The target is the terminase small subunit from Peptoniphilus.

Target sequence: MKLNARDKKFADEYIRTGKIIESAIKAGFAESTARDRAAEWLNPNSKSAKLSVLEYINEINKKIEKEKIADAKEIQEFWTKTFRDEKVEIKDRIKTSELLARVQGMFIENINLTGNIKTNNPFDGLSVEELRKLIKSD

Starting minibinder: SLKEEEARLLRQINRILRQIADHLMRIQDLQDQILAAIGSGDIARARALKEEARRVLRAQFAKVDEVKRVYVIYEDVKRRREAEDAAQ

A model of the two together, with the target as the first chain:
């Protein structure tokens, strides 16, 4: 899919700010166009949807999610070493186990099975396969 | 005796800590499997694995709560034993 520079700038600003109209204006769209049409560009059910923008946003959100998952795994590895260290006092091992359970809970609940991150993603709730079907649908 | 009670509670705490370690490992394995299922596009498997991870995580928190309760008792017994030793 082709993603032109103006549409990419719109998508990047939207990912950063969550503000549809302002992002379209900053990307170089006319203010009237931004106010009247930009929301439809991000609606996957709209005939006016910009599918290349939606696919790009999904791929960026997926990359951000991977980076957050890697950070969470690094924290888990560090705390697991602390928990298993018998030189650490029992009260601190217990506290570490609680912190680990919380990090693991955050990881489980923040993984979006649809490829979405809890940001301003208009594809919230759609999988990569569902997005692929939308792109190919007539 | 306080010394025997202290030792029994410490063994109980260590048993619970080993159970917690087992749950930690299981959850880490499930995390890897969830990521692999997402990467291969097997979303149904990823959902099932996420639900299992939630169940194991609940058991993990229950064990953390249990060991915290035993630890409070253990600390009280240990303090009383230490006071008994210091009085000699």
């Amino acid at each position: 899919m082709k993603l032109n520079a103006r549409d990419k700038k719109f998508a990047d600003e939207y990912i950063r700010t969550g503000k549809i109209i302002e992002s379209a204006i900053k990307a170089g769209f006319a203010e009237s166009t931004a106010r009247d049409r930009a929301a439809e560009w991000l609606n996957p059910n709209s005939k006016s949807a910009k599918l290349s923008v939606l696919e790009y946003i999904n791929e960026i959100n997926k990359k951000i999610e991977k980076e957050k998952i890697a950070d969470a795994k690094e924290i888990q590895e560090f705390w697991t070493k602390t928990f298993r260290d018998e030189k650490v006092e029992i009260k601190d091992r217990i506290k570490t186990s609680e912190l680990l359970a919380r990090v693991q809970g955050m990881f489980i609940e923040n993984i979006n099975l649809t490829g979405n991150i809890k940001t301003n993603n208009p594809f919230d709730g759609l999988s990569v396969e569902e997005l692929r079907k939308l792109i190919k649908s007539d | 005796s306080l010394k025997e009670e202290e030792a029994r509670l410490l063994r109980q705490i260590n048993r619970i800590l080993r159970q917690i370690a087992d749950h930690l490992m299981r959850i880490q394995d499930l995390q890897d499997q969830i990521l692999a299922a997402i990467g291969s596009g097997d979303i149904a498997r990823a959902r099932a694995l996420k639900e299992e991870a939630r169940r194991v995580l609940r058991a993990q928190f229950a064990k953390v709560d249990e060991v915290k309760r035993v630890y409070v008792i253990y600390e009280d017994v240990k303090r009383r034993r230490e006071a008994e030793d210091a009085a000699q």

All structures and binding outcomes here come from a model, and none has been measured.

## Mutant 1: positions 60 and 64

Binder Q60 grazes target S97 and A101, while binder V64 rests on S97 and E98. What happens with Q to N at position 60 and V to T at position 64?

Result: Computed binding holds about steady, so the starting design remains the current lead. N60 still brushes target A101 and T64 keeps E98, suggesting that these similar side chains can stand in.

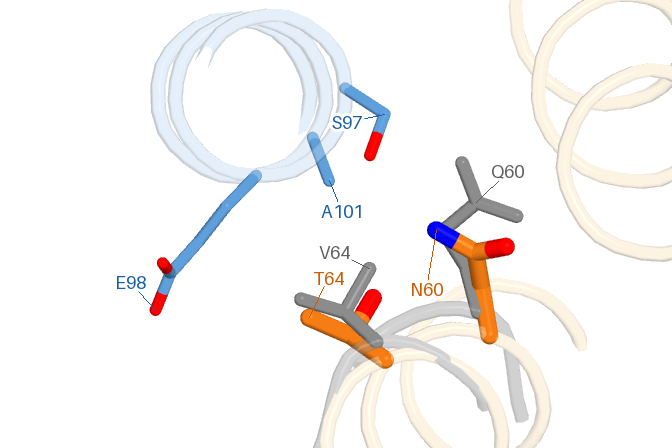
V to T at position 64 and Q to N at position 60, with old side chains gray, new ones orange, and target S97, E98 and A101 blue. Only one of the repeated predictions is pictured each time, with dashes for its possible hydrogen bonds; the discussion ignores those that don't recur across predictions.

## Mutant 2: positions 47 and 57

Binder R47 just reaches target L113, and binder L57 lies against A101 and Q104. How do R to K at position 47 and L to N at position 57 fare?

Result: This mutant is expected to be a stronger binder and becomes the current lead. K47 packs against target L113, while N57 hydrogen-bonds to the A101 backbone and contacts I108. Binder Q60 gains a hydrogen bond to target Q104. The added bonds may explain the gain, though neither mutation is tested alone.

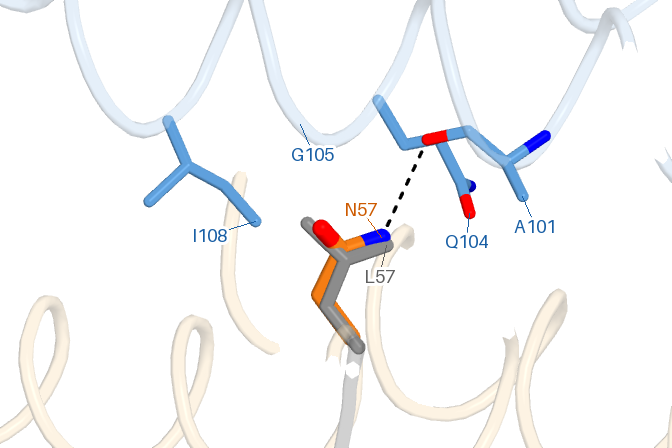
L to N at position 57, beside target A101, Q104, G105 and I108.

## Mutant 3: position 31

Binder Q31 hydrogen-bonds to target Q76 and leans on F107. What does Q to W at position 31 do?

Result: The mutant is about as likely to bind, by the model, and is set aside. W31 keeps both contacts and spreads across target I69, A72, K73, I108 and I111. The contacts don't explain why that wider coverage brings no gain.

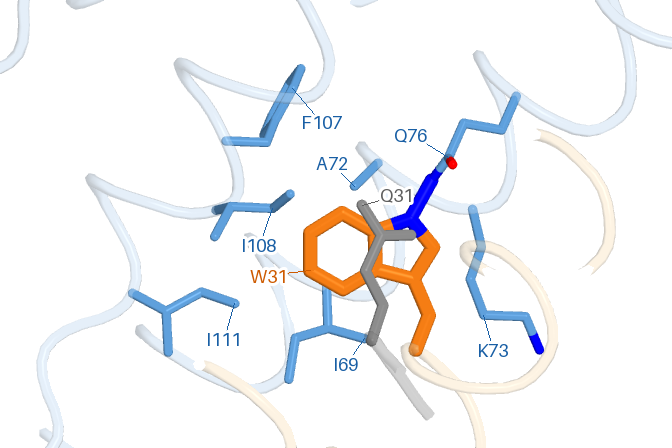
Q to W at position 31, among target residues including I69, Q76, F107 and I111.

## Mutant 4: positions 26, 28, 32 and 35

In the binder, R26 has no steady partner, Q28 hydrogen-bonds to target T80, D32 forms a salt bridge with target K73, and L35 touches target I69. What comes of R to K at position 26, Q to I at position 28, D to S at position 32 and L to F at position 35?

Result: Computed binding barely moves, and the current lead stays. The hydrogen bond and salt bridge disappear, while F35 settles on target F107 and I111. New hydrophobic packing may offset the polar losses.

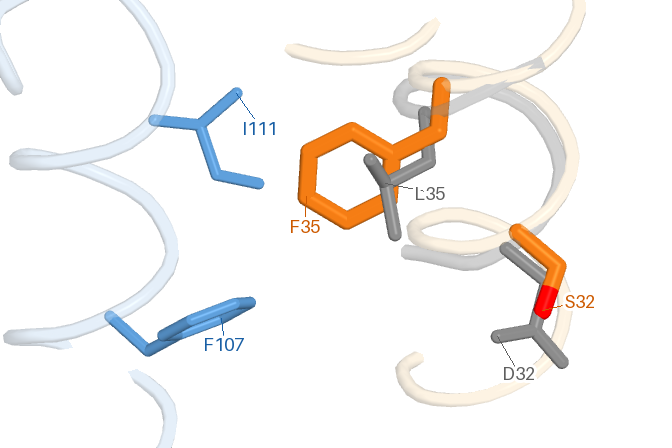
L to F at position 35 and D to S at position 32, with target F107 and I111 and the old binder overlaid on the new pose.

## Mutant 5: positions 27, 35, 38 and 47

Binder I27 meets target Q104, L35 meets target I69, and I38 and K47 share target L113. What follows from I to S at position 27, L to Y at position 35, I to H at position 38 and K to L at position 47?

Result: The mutant is expected to bind about equally well and is not kept. S27 hydrogen-bonds to target Q104, Y35 covers target I69 and F107, and H38 and L47 stay on target L113. Retaining each partner probably limits the effect.

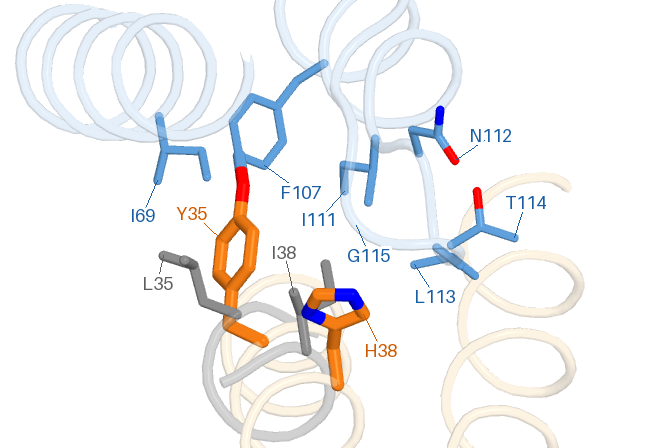
I to H at position 38 and L to Y at position 35, near target residues including I69, F107 and L113.

## Mutant 6: positions 20 and 38

Binder I20 sits against target F83 and S97, and binder I38 against L113. How does the design respond to I to H at position 20 and I to E at position 38?

Result: Computed binding goes down, so both are dropped. H20 keeps its neighbors and hydrogen-bonds to the target S97 backbone, but E38 has no steady contact. Polar groups may be poor partners for the target's hydrophobic F83 and L113, and either mutation could be responsible.

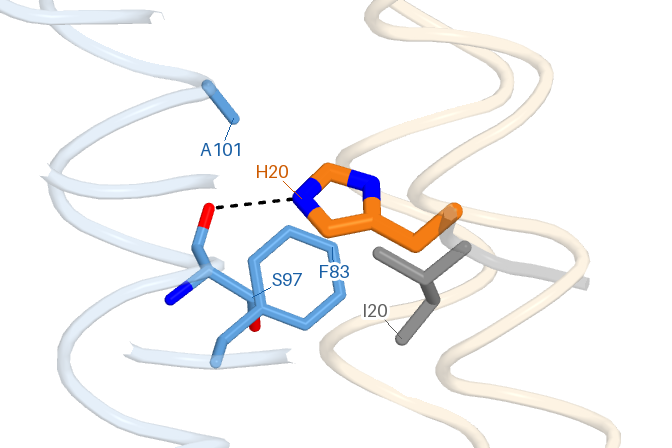
I to H at position 20, with target F83, S97 and A101.

## Mutant 7: positions 43, 57, 60 and 64

Binder I43 skims target L113, N57 and Q60 hydrogen-bond to the target's A101 backbone and Q104 respectively, and V64 contacts target S97 and E98. What about I to F at position 43, N to D at position 57, Q to A at position 60 and V to K at position 64?

Result: This mutant is far less likely to bind, by the model, and is discarded. It cannot be placed reliably on the target, so its contacts are unknown. One possible cause is that the D57 and A60 side chains cannot donate hydrogen bonds as the amides can.

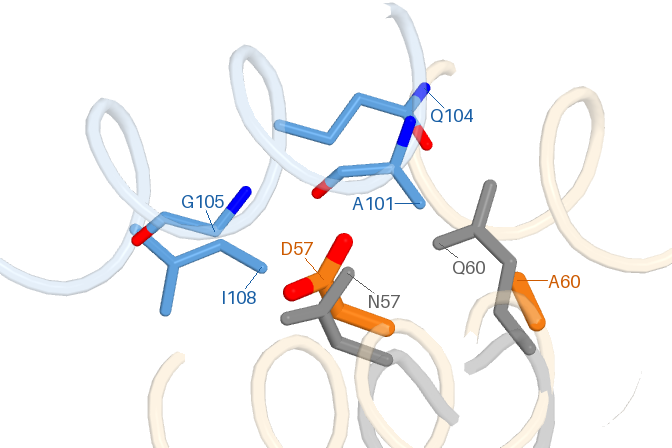
N to D at position 57 and Q to A at position 60, overlaid on the earlier design's pose beside target A101, Q104, G105 and I108.

## Mutant 8: position 64

Binder V64 lies on target S97 and E98. Does V to I at position 64 make a difference?

Result: Computed binding is essentially unchanged, and valine stays. I64 packs against target E98 alone, so the extra carbon seems to fit without adding anything useful.

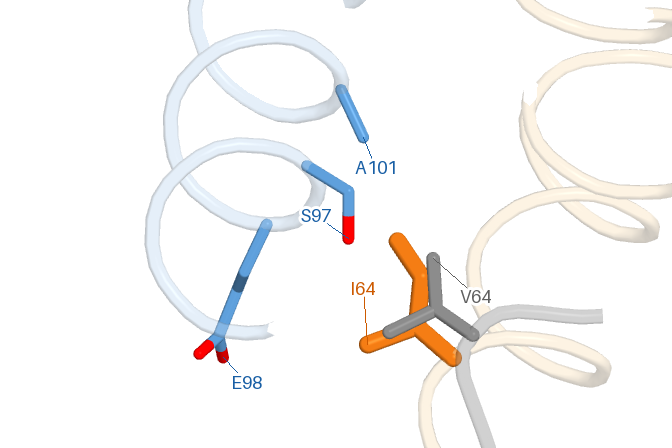
V to I at position 64, next to target S97, E98 and A101.

## Mutant 9: position 51

Binder E51 makes no lasting contact with the target. What is the effect of E to A at position 51?

Result: By the model, binding is about as likely as before, and the current lead stands. A51 has no steady partner either, which probably explains why losing the charge matters little.

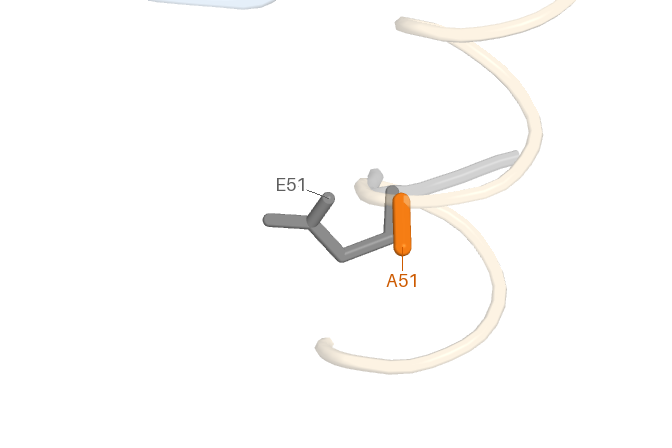
E to A at position 51, with no target residue near enough to draw.

## Mutant 10: positions 24 and 28

Binder L24 contacts target F83 and L100, and its backbone hydrogen-bonds to Q104. Binder Q28 bonds to target T80. Where do L to E at position 24 and Q to E at position 28 take the design?

Result: Expected binding strength stays about level, and neither is adopted. E24 leaves target F83 but gains a hydrogen bond to T80 and a salt bridge with R84, while E28 rests on target Q76. The polar neighbors seem to compensate for the lost packing.

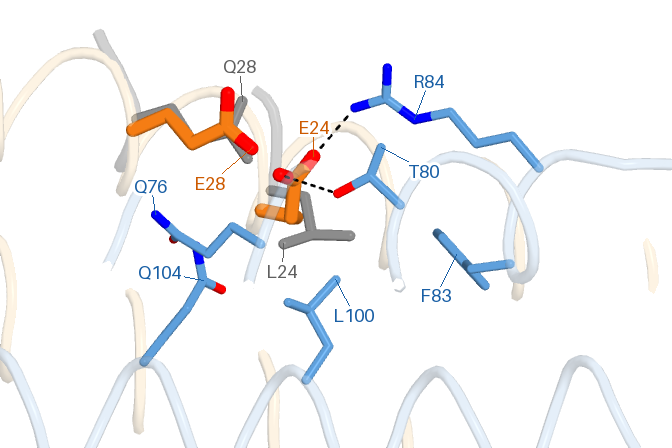
L to E at position 24 and Q to E at position 28, among target residues including Q76, T80, F83 and R84.

## Mutant 11: position 24

The current lead still has L24 against target F83 and L100. What happens with L to A at position 24?

Result: Computed binding goes up, making this the current lead. A24 keeps target L100 and the backbone bond to Q104. Along the same helix, binder I13 now reaches target I90, and binder N14 and L17 engage target R93, although binder Q28 loses its bond to T80. The smaller side chain may let the helix settle more favorably.

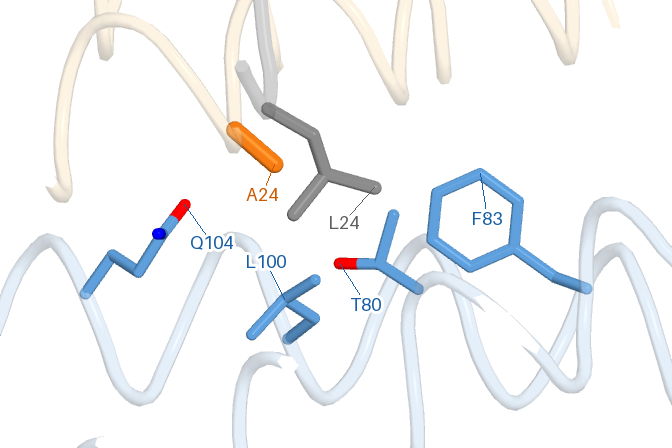
L to A at position 24, with target T80, F83, L100 and Q104.

## Mutant 12: positions 34 and 57

Binder I34 touches target I111, while binder N57 bonds to the target A101 backbone and contacts I108. How do I to Y at position 34 and N to K at position 57 turn out?

Result: The mutant is expected to be a much weaker binder and is dropped. Y34 adds hydrogen bonds to the target backbone at N112 and L113. K57 forms a salt bridge with target E109 but lacks the A101 bond. That loss, or the bulk of either newcomer, may outweigh the additions.

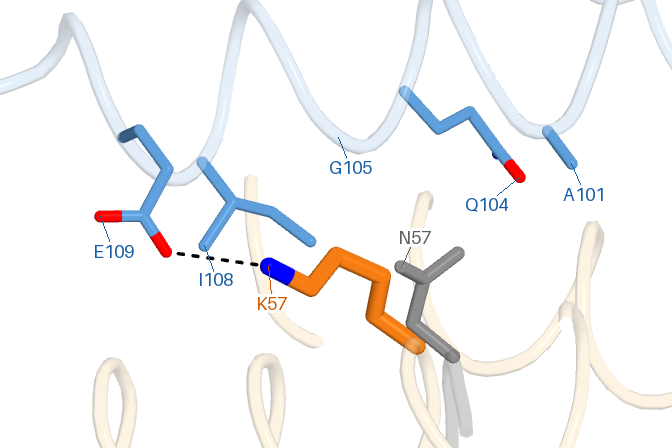
N to K at position 57, alongside target A101, Q104, G105, I108 and E109.

## Mutant 13: position 61

Binder F61 covers target A101 and R102. What does F to M at position 61 bring?

Result: Computed binding shows little change, so phenylalanine remains. M61 covers the same pair, suggesting that a flexible hydrophobic chain can do the ring's job.

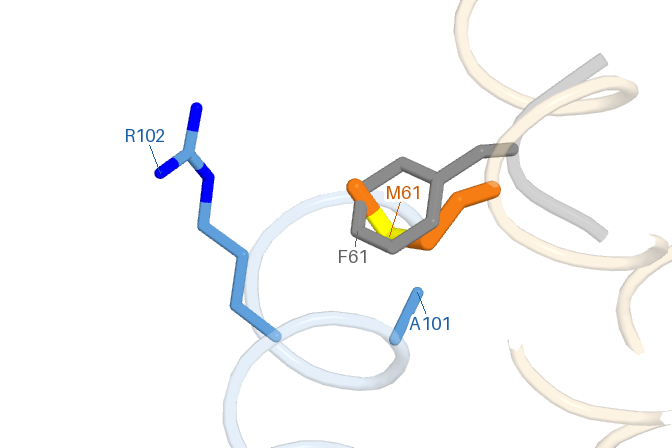
F to M at position 61, beside target A101 and R102.

## Mutant 14: positions 38 and 64

In the current lead, I38 rests on target G115 and V64 on target E98. What comes of I to L at position 38 and V to I at position 64?

Result: The model finds this mutant about equally likely to bind, and it is not carried forward. L38 shifts to target L113 and I64 stays on target E98. Both sites appear to accept a similar hydrophobic residue.

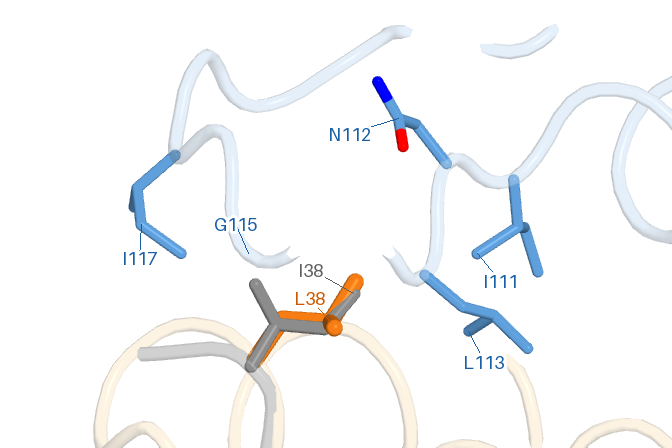
I to L at position 38, near target I111, N112, L113, G115 and I117.

## Mutant 15: positions 20, 32, 60 and 74

Binder I20 contacts target F83 and S97, D32 pairs with target K73, Q60 touches target A101 and bonds to Q104, and Y74 lies on target I90. What follows from I to Y at position 20, D to Q at position 32, Q to V at position 60 and Y to W at position 74?

Result: Computed binding goes down sharply, and the current lead stays. Y20 adds target L100 and a bond to the S97 backbone, and W74 keeps target I90. However, the K73 salt bridge and position 60's bond to Q104 vanish, and binder L17 leaves target F83. Crowding by Y20 and the polar losses are both plausible causes.

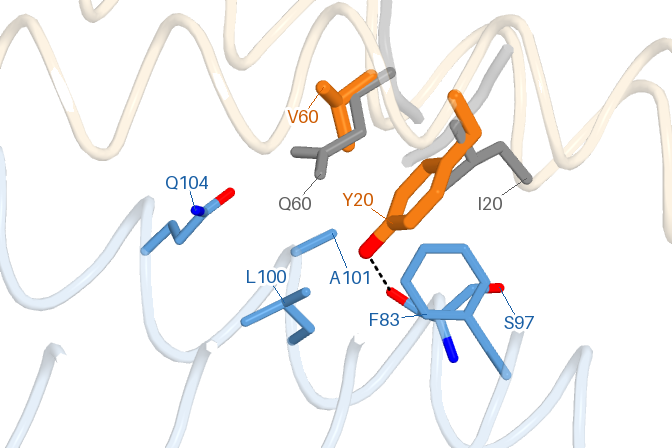
I to Y at position 20 and Q to V at position 60, with target F83, S97, L100, A101 and Q104.

## Mutant 16: positions 17 and 20

Binder L17 nestles among target F83, R93 and I94, with binder I20 on F83 and S97. How do L to D at position 17 and I to M at position 20 fare?

Result: The mutant is less likely to bind, by the model, and is set aside. D17 makes a salt bridge with target R93 and M20 touches target S97, but neither holds F83. The charge pair probably cannot replace that hydrophobic packing.

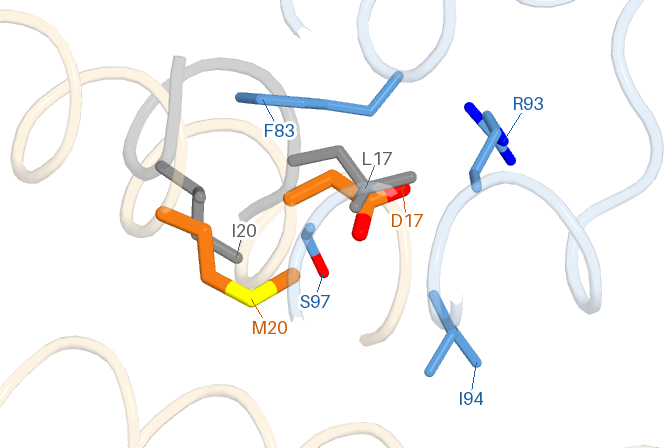
L to D at position 17 and I to M at position 20, by target F83, R93, I94 and S97.

## Mutant 17: positions 10, 21, 28 and 47

Binder L10 contacts target I90, A21 contacts target F83 and R84, Q28 rests on target Q76, and K47 on target L113. What about L to V at position 10, A to G at position 21, Q to L at position 28 and K to R at position 47?

Result: A stronger binder is expected, and this becomes the current lead. V10 and G21 make only glancing contacts, L28 spans target K73 and Q76, and R47 keeps target L113. Target R84 gains a salt bridge with binder D22 and a hydrogen bond to the binder R18 backbone. Glycine may allow a closer approach, but the four contributions cannot be separated.

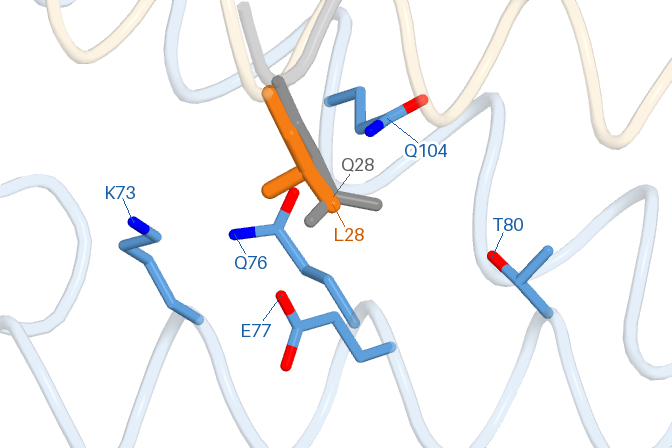
Q to L at position 28, among target K73, Q76, E77, T80 and Q104.

## Mutant 18: position 13

Binder I13 leans on target I90. What does I to V at position 13 do?

Result: Computed binding stays about the same, and isoleucine is retained. The shorter V13 only grazes target I90, so this contact probably contributes little.

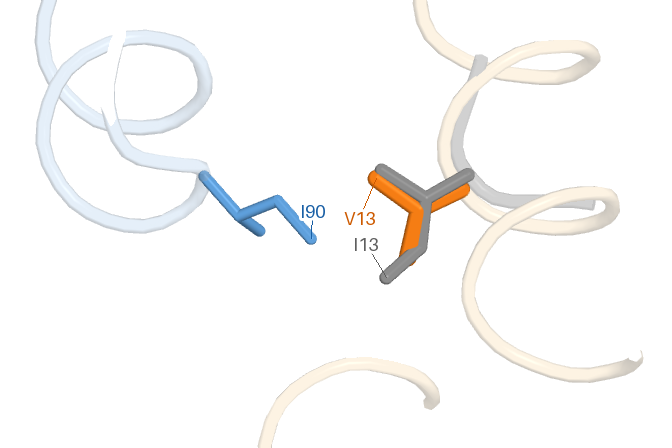
I to V at position 13, next to target I90.

## Mutant 19: position 68

Binder K68 packs against target E98 and forms a salt bridge with it. What is the effect of K to T at position 68?

Result: The mutant is expected to bind about as strongly, so lysine stays. T68 loses the bridge and merely brushes target I94, suggesting that this charge pair is dispensable.

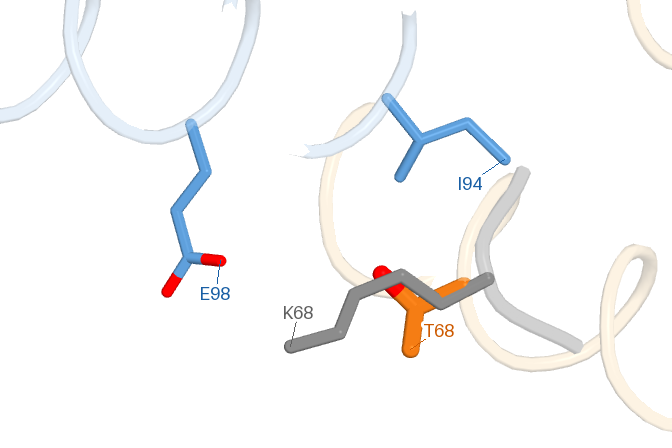
K to T at position 68, with target I94 and E98.

## What this target wants

Mutant 17 is the best design overall and is expected to be a much stronger binder than the start. It carries V10, G21, A24, L28 and N57, with position 47 back at its original arginine.

Final sequence: SLKEEEARLVRQINRILRQIGDHAMRILDLQDQILAAIGSGDIARARALKEEARRVNRAQFAKVDEVKRVYVIYEDVKRRREAEDAAQ

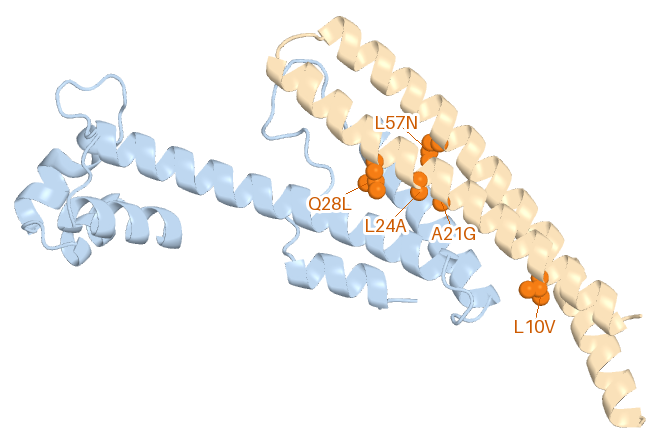
The final complex, with the target pale blue, the binder pale orange, and side chains that differ from the start as orange spheres.

The predictions favor two helices with hydrophobic patches and a few well-placed polar groups. On the first helix, they favor aliphatic L17 and I20 against target F83. A small alanine suits position 24, the only gain traced to a single mutation. Binder G21 and L28 belong to a favorable combination that also pairs D22 with target R84. Farther along, binder Q31, I34, L35 and I38 cover target F107, I111 and L113, with room for variation at positions 31, 35 and 38.

On the second helix, the predictions favor neutral amides: N57 bonding to the target A101 backbone and Q60 to target Q104. Position 61 accepts phenylalanine or methionine, and position 64 valine, isoleucine or threonine. Binder K50, R54 and Y71 also make contacts, but their alternatives are untested.

The mutations to avoid, with the caveat that each is seen only alongside others, are a charge at position 17, 38, 57 or 64, replacement of I20, a bulky ring at position 34, and loss of the amide at position 60. Extra contacts alone do not reliably raise computed binding, and the predictions favor side chains that fit while preserving the packing around them.